Changing a nanobody against a phage NinX family protein

The starting design is a 120-residue nanobody that sits against a glycine-rich loop and neighboring charged side chains of its target, a phage NinX family protein from Enterobacterales. Every structure here is modeled, and every verdict on binding is a prediction drawn from the modeled interface, with nothing measured.

Target sequence: MSKISNLVGNRLDWAVAIAIGEKNPQISFGGGVCVVSHGHTQHRFLPSEEWSHGGPLIERFKVDFSSNHENGYEARCDDGQATGWQSGPTPLIAICRAVVAAKLGETVEMSDGFRDAQEEAKP

Starting nanobody: QVQLVESGGGLVQPGGSLRLSCAASGFTISSRYMSWVRQAPGEGFEWVSSITRGGVIDDGDSAKGRFTTSRDDAKNTLYLQMSNLQPEDTGVYYCATWDYSHPDPLPDSWGQGTQVTVSS

Backbone model:
Amino acid sequence: MSKISNLVGNRLDWAVAIAIGEKNPQISFGGGVCVVSHGHTQHRFLPSEEWSHGGPLIERFKVDFSSNHENGYEARCDDGQATGWQSGPTPLIAICRAVVAAKLGETVEMSDGFRDAQEEAKP
Amino acid sequence: QVQLVESGGGLVQPGGSLRLSCAASGFTISSRYMSWVRQAPGEGFEWVSSITRGGVIDDGDSAKGRFTTSRDDAKNTLYLQMSNLQPEDTGVYYCATWDYSHPDPLPDSWGQGTQVTVSS
Repeated sequence: MSKISNLVGNRLDWAVAIAIGEKNPQISFGGGVCVVSHGHTQHRFLPSEEWSHGGPLIERFKVDFSSNHENGYEARCDDGQATGWQSGPTPLIAICRAVVAAKLGETVEMSDGFRDAQEEAKP
Repeated sequence: QVQLVESGGGLVQPGGSLRLSCAASGFTISSRYMSWVRQAPGEGFEWVSSITRGGVIDDGDSAKGRFTTSRDDAKNTLYLQMSNLQPEDTGVYYCATWDYSHPDPLPDSWGQGTQVTVSS
């Protein structure tokens, strides 16, 4: 089990994909980036790093956001009964953690699901 | 041309230290998502660590507490400082890069790797 407060990078991106209902997100090349599939094509999914991927989560999940402290950013989904505010060093990380917390809780099992999503590297 | 060249591997005794380098050319290392991965004989690839273009570092379970990833933008070079090495750390170490704007799941580039052997 990993606390969502420790999730960044490909682990956080993978957890977001699970939280938003992607059925089989994968991690490319031994942990490089999260990949999601639509039909026969795969696409990188980097919501914690790329605004075009993570920004839409704000409207979809009614994310509340605050940047009022020198220690980073906080975010919460409108269903805040279960998790409350989540923090992150960037706006997208805080937003992604808030979505994951709302859908999956404040801890996430990464070992089995994350390793199953990895794929063999190809040159 | 985009190129990554790993170096700094070698033979060390258990408990020893090594510093791996990944020299990049053809792109600015701070504009990319970068990873260290490794492959032991007969095993698949194992994620060691990654660094985002914003400098956010994440470590895999095998690296936590023992390895430190850093980036020198002036030298356009990614580093992996390894300490307290054990035989289980033996393998070929690669660095890989992804351009944030590309949709392709495969890395945009990766090197030939550098061998790390931990043996008494």

Numbering is sequential along each chain. The nanobody's framework and CDR1 cover the target loop from Phe29 to Gly32. CDR2 meets target Val8, Arg11, Glu49 and Glu50, while CDR3 gathers around target Arg44. Changes are always in the nanobody, and each design is compared with its parent, the best design so far.

Tyr33 in CDR1 rests on target Gly32 and Val33. What is the predicted verdict on Tyr33Arg: tighter, looser or the same binding? Much tighter, and this becomes the parent. Arginine keeps a hydrogen bond to the target's Gly32 backbone, adds one to Asn10 and forms a salt bridge with Glu49. A long, positive side chain probably suits this acidic neighborhood.

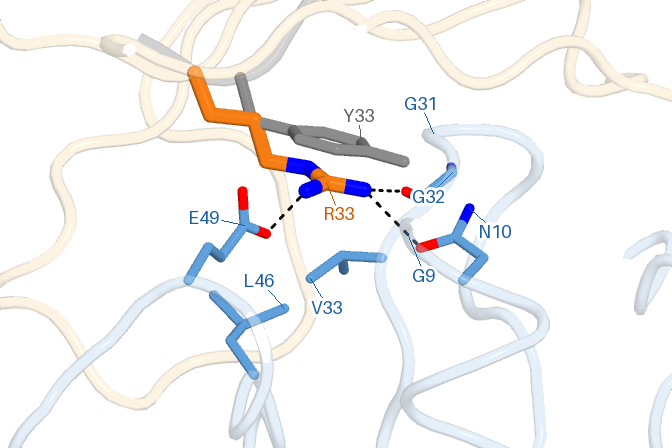
Tyr33Arg, with the old side chain gray, the new one orange and target residues, including Asn10, Gly32 and Glu49, blue. In every panel, a dashed line is a polar contact in that particular model; the discussion ignores those that don't recur across predictions.

Val56 in CDR2 touches target Val8 and Ile93, while Pro107 in CDR3 has no lasting contact. Is predicted binding better after Val56Phe/Pro107Arg, or not? Better, yes, and both changes carry forward. The pose shifts, and Phe56 extends to target Pro89 and Thr90, while Arg107 only grazes target Arg44. Arg33 gains a salt bridge to target Asp13. Fuller coverage of a largely nonpolar patch may help, though neither change is tested alone.

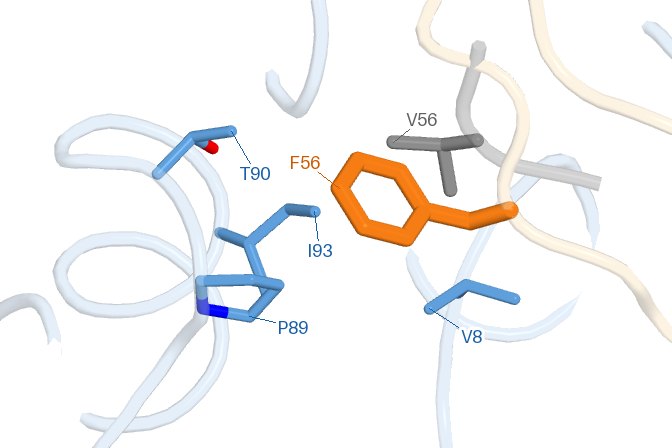
Val56Phe beside target Val8, Pro89, Thr90 and Ile93.

Arg33 now pairs with target Asp13 and Glu49, and Phe56 covers the Val8 patch. In CDR3, His102 has no stable contact and Leu106 lies along target Gln26 to Ser28 and Val35. Could Arg33Tyr/Phe56Gly/His102Thr/Leu106Ile cost the binder some predicted grip? Yes, a great deal. No reliable pose emerges, so there are no contacts to interpret, although removing both the charge and the ring is a plausible cause.

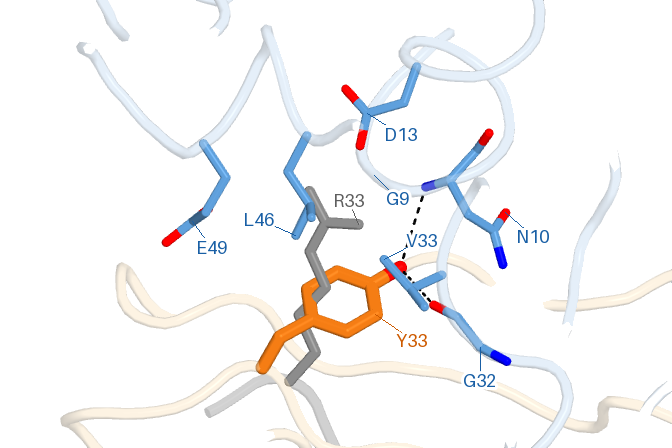
Arg33Tyr with target Asp13, Gly32 and Glu49.

Ser35 in CDR1 hydrogen-bonds to the target's Gly30 backbone, and Phe56 covers its patch. In CDR3, Ala96 touches target Gly30 and Tyr100 brushes Arg44. Does Ser35Thr/Phe56Tyr/Ala96Tyr/Tyr100His make modeled binding tighter, looser or the same? Much looser. The pose moves, Thr35 lacks the hydrogen bond, Tyr56 misses target Ile93, and Tyr96 and His100 make only glancing contact. Extra bulk beside the glycine loop may be partly responsible.

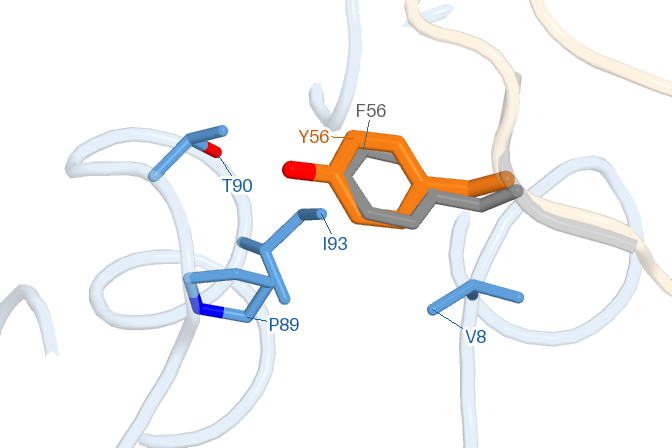
Phe56Tyr beside target Val8, Pro89, Thr90 and Ile93.

Arg33 holds its salt bridges, and Arg53 in CDR2 pairs with target Glu49 and Glu50. Trp98 and Pro105 in CDR3 both lean on target Arg44. Is binding expected to improve after Arg33Lys/Arg53Ser/Trp98Gln/Pro105Tyr? No, it is far worse. In a shifted pose, Lys33 keeps target Glu49 but loses Asp13, Gln98 bonds to target Ser28, and Ser53 and Tyr105 find no steady partner. The lost salt bridges probably contribute.

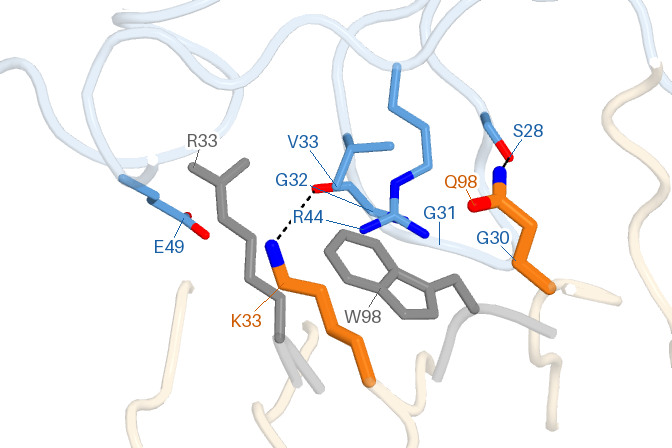
Arg33Lys and Trp98Gln near target Ser28, Gly31, Arg44 and Glu49.

Ser35 sits against target Gly30 and bonds to its backbone. Could Ser35Leu loosen the predicted grip? Yes, sharply. Leucine touches target Gly30 and Gly31 but has no hydroxyl to make that bond. This close approach to exposed backbone seems to favor a small polar side chain.

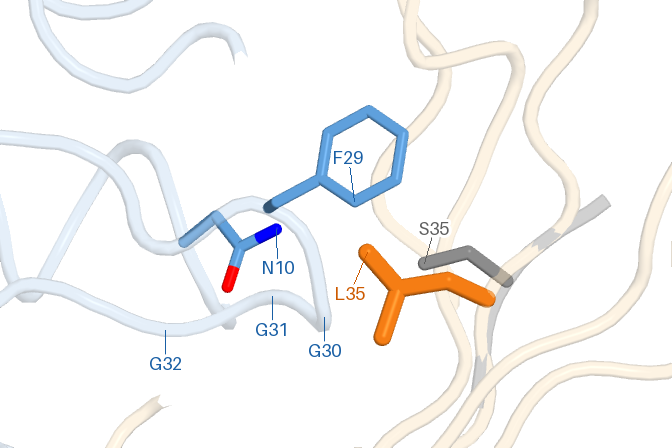
Ser35Leu against target Gly30 and Gly31.

Phe56 spans the patch from target Val8 to Ile93, and the backbone of Asp99 in CDR3 bonds to target Arg44. What is the computed verdict on Phe56Ala/Asp99Asn? Looser. Ala56 reaches only target Val8, and Asn99 has no lasting contact. Either the uncovered patch or the lost bond could account for the decline.

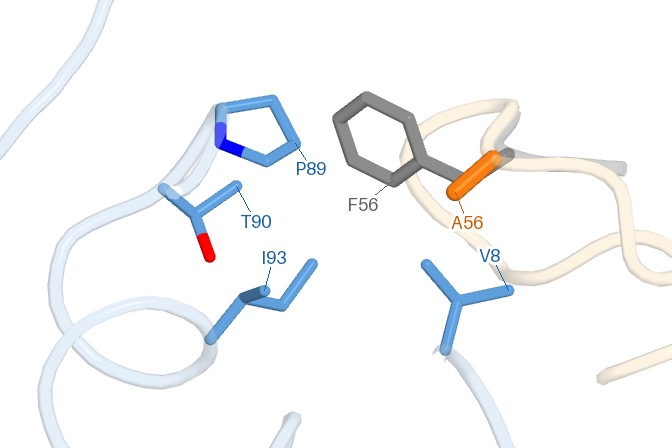
Phe56Ala beside target Val8, Pro89, Thr90 and Ile93.

Arg53 forms salt bridges with target Glu49 and Glu50. Is predicted binding better after Arg53Glu, or not? It is worse. Glu53 still touches target Glu49, but now one negative charge faces another, so attraction has probably given way to repulsion.

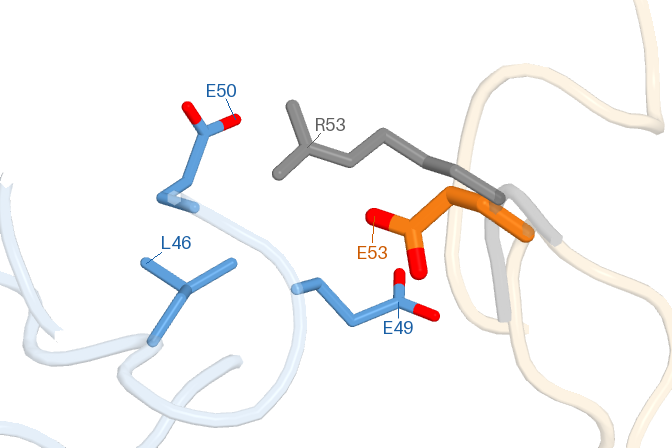
Arg53Glu near target Glu49 and Glu50.

Gly54 in CDR2 skims target Glu49, Phe56 covers its patch, Asp99 bonds to target Arg44, and Leu106 lies along target Gln26 to Ser28. Could Gly54Asn/Phe56Trp/Asp99Ser/Leu106Lys cost some modeled grip? Yes, a lot. The binder shifts, Asn54 grazes target Thr90, and Trp56 retains only Pro89. Ser99 keeps the backbone bond, and Lys106 bonds to target Gln26 and Phe29. The larger ring may fit its patch poorly, but the changes cannot be separated.

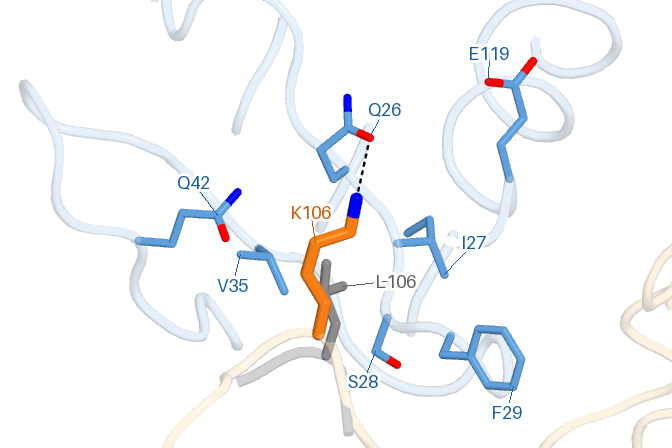
Leu106Lys near target Gln26, Phe29 and Val35.

Thr97 in CDR3 lightly touches target Gly30 and Gly31, and Leu106 rests on target Ile27, Val35 and their neighbors. Is Thr97Asp/Leu106Glu predicted to bind more tightly, more loosely or the same? Far more loosely. The pose changes and neither acid finds a stable contact. These largely uncharged surfaces probably offer little to compensate for burying a charge.

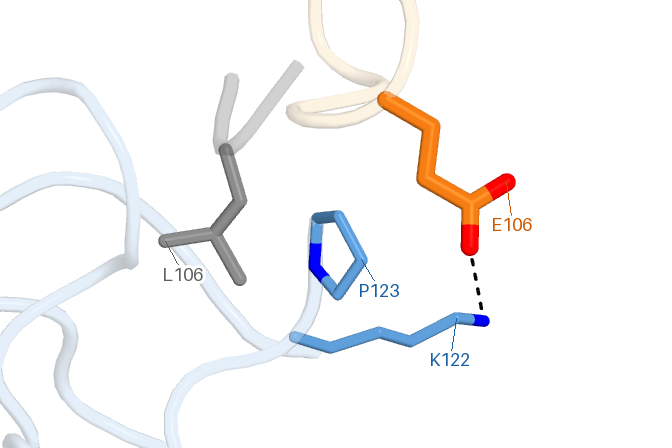
Leu106Glu with target Lys122 and Pro123, the old binder laid onto the new pose.

Ile57 in CDR2 brushes target Val8. Trp98 covers target Val33 and Arg44, Pro105 touches target Val35, Gln42 and Arg44, and Leu106 lies beside target Ser28. Is computed binding better after Ile57Thr/Trp98Asp/Pro105Asp/Leu106Ile, or not? Better, yes, and this becomes the parent. In a shifted pose, Asp98 forms a salt bridge with target Arg44, and Ile106 settles against target Val33, Val35 and Gln42 to Arg44. Thr57 and Asp105 make little contact. The charge pair and nonpolar packing may both help, but no change is isolated.

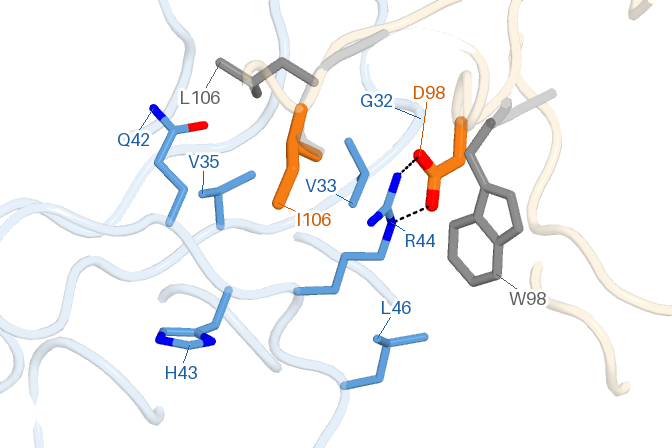
Leu106Ile and Trp98Asp near target Val33, Val35, Gln42 and Arg44.

Thr52 in CDR2 hydrogen-bonds to target Glu49, Phe56 covers its patch, Asp98 pairs with target Arg44, and His102 has no steady partner. Could Thr52Ser/Phe56Val/Asp98Tyr/His102Arg weaken the predicted grip? Yes, greatly. Ser52 loses the hydrogen bond, Val56 misses target Pro89 and Thr90, Tyr98 touches target Arg44 without a salt bridge, and Arg102 engages nothing stably. These losses probably add up.

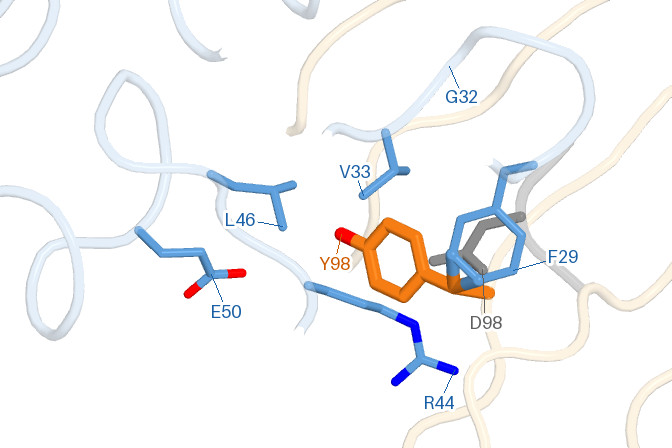
Asp98Tyr near target Val33, Arg44 and Leu46.

Thr52 both touches and bonds to target Glu49. What is the modeled verdict on Thr52His? Much looser. Histidine contacts target Gly9 instead, and Arg33 loses its hydrogen bonds to target Asn10 and Ser48. The ring likely disturbs a closely fitted polar network.

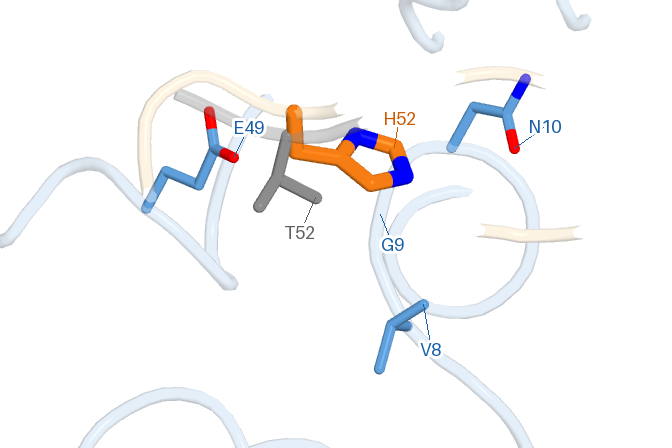
Thr52His near target Gly9, Asn10 and Glu49.

Arg33 pairs with target Asp13 and Glu49, and Asp58 in CDR2 with target Arg11. Is predicted binding better after Arg33Phe/Asp58Ser? No, far worse. The pose shifts, Phe33 rests on target Val33, Leu46 and Glu49, and Ser58 bonds to target Asn10. These contacts apparently cannot replace the salt bridges.

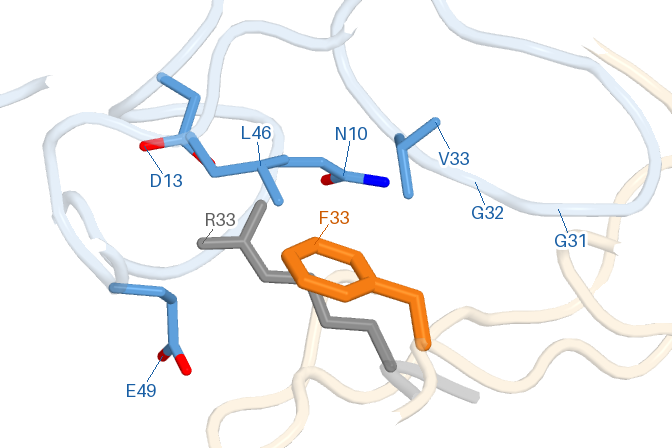
Arg33Phe near target Asp13, Val33, Leu46 and Glu49.

Asp98 pairs with target Arg44, and Arg107 lies against target Glu120. Could Asp98Tyr/Arg107Pro cost the binder some expected grip? Yes, a great deal. The binder moves, with Tyr98 bonding to the target's Phe29 backbone and Pro107 touching that same residue. Losing the salt bridge may matter, but an earlier parent managed with tryptophan at 98, so context probably counts too.

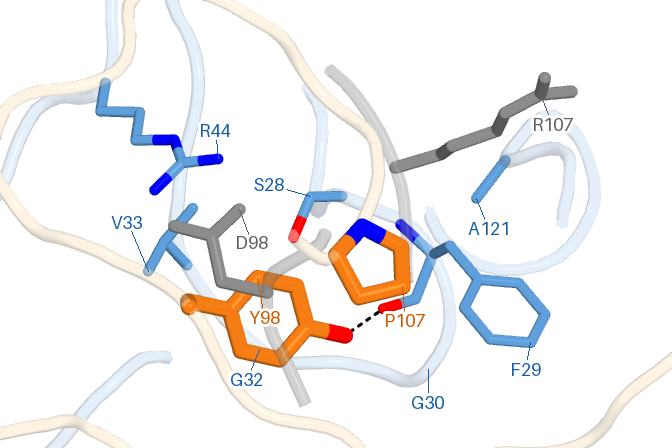
Asp98Tyr and Arg107Pro near target Phe29, Val33 and Arg44.

Arg33 links target Asn10, Asp13, Ser48 and Glu49, while Asp99 now only brushes target Arg44. Does Arg33Ile/Asp99Tyr leave predicted binding tighter, looser or the same? Much looser. Ile33 scarcely reaches the target and Tyr99 has no lasting contact. Arg53 and Gly54 also lose backbone bonds to target Glu49, suggesting that the surrounding network weakens.

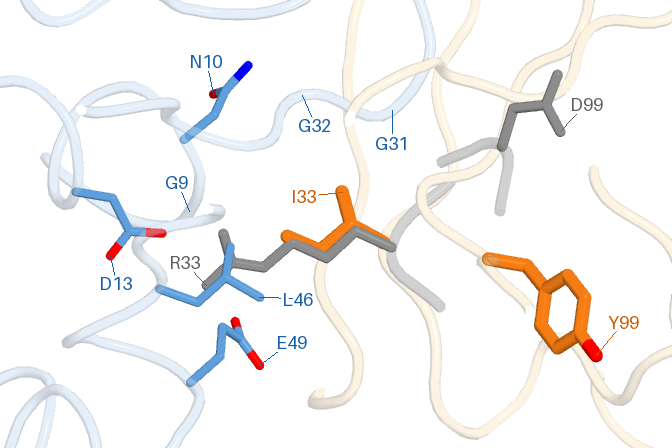
Arg33Ile and Asp99Tyr with target Asn10, Asp13 and Glu49.

In CDR2, Ser50 bonds to the target's Gly31 backbone and the Asp59 backbone to target Arg11. Asp98 pairs with target Arg44, and Arg107 touches target Glu120. Is modeled binding better after Ser50Asn/Asp59Lys/Asp98Gly/Arg107Asn, or not? It is far worse. Asn50, Lys59 and Gly98 make only faint contact, and a backbone bond from Asn107 to target Arg44 apparently does not offset the lost polar links.

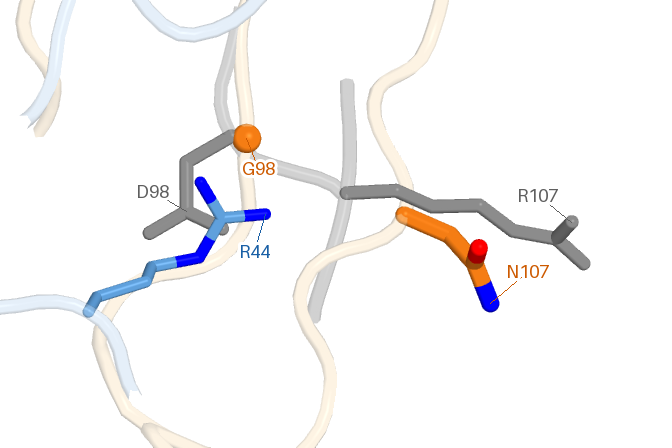
Arg107Asn and Asp98Gly near target Arg44, the old binder laid onto the new pose.

The best design overall carries Tyr33Arg/Val56Phe/Ile57Thr/Trp98Asp/Pro105Asp/Leu106Ile/Pro107Arg. Its interface is modeled with confidence, and it is predicted to bind far better than the start.

Final nanobody: QVQLVESGGGLVQPGGSLRLSCAASGFTISSRRMSWVRQAPGEGFEWVSSITRGGFTDDGDSAKGRFTTSRDDAKNTLYLQMSNLQPEDTGVYYCATDDYSHPDDIRDSWGQGTQVTVSS

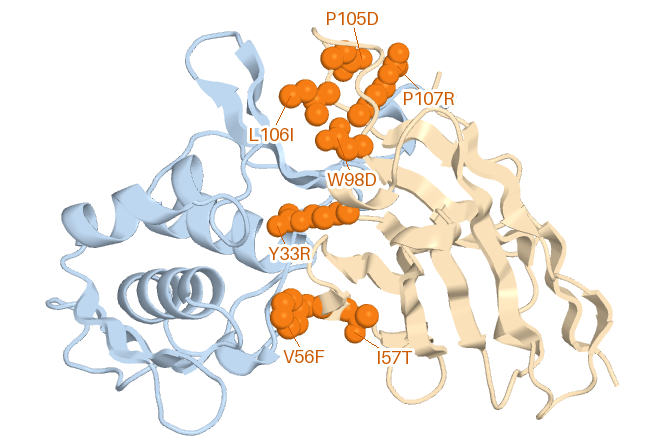
The final complex, with the target pale blue, the binder pale orange and side chains that differ from the start as orange spheres.

The predictions favor a binder that matches this target's charges and fits closely against its glycine loop. Single changes give the clearest support: arginine at binder position 33 for target Asp13 and Glu49, arginine at 53 for target Glu49 and Glu50, a compact threonine at 52 bonding to target Glu49, and serine at 35 for the target's Gly30 backbone.

With less certainty, because the changes came in groups, they favor Phe56 on the target's Val8 and Ile93 patch, Asp58 facing target Arg11, Asp98 facing target Arg44, and a nonpolar Ile106 against target Val33 and Val35. They argue against an acid at binder position 53, bulk at 35 or 52, and probably charge at 106 or any of the tested replacements for Arg33 and Phe56.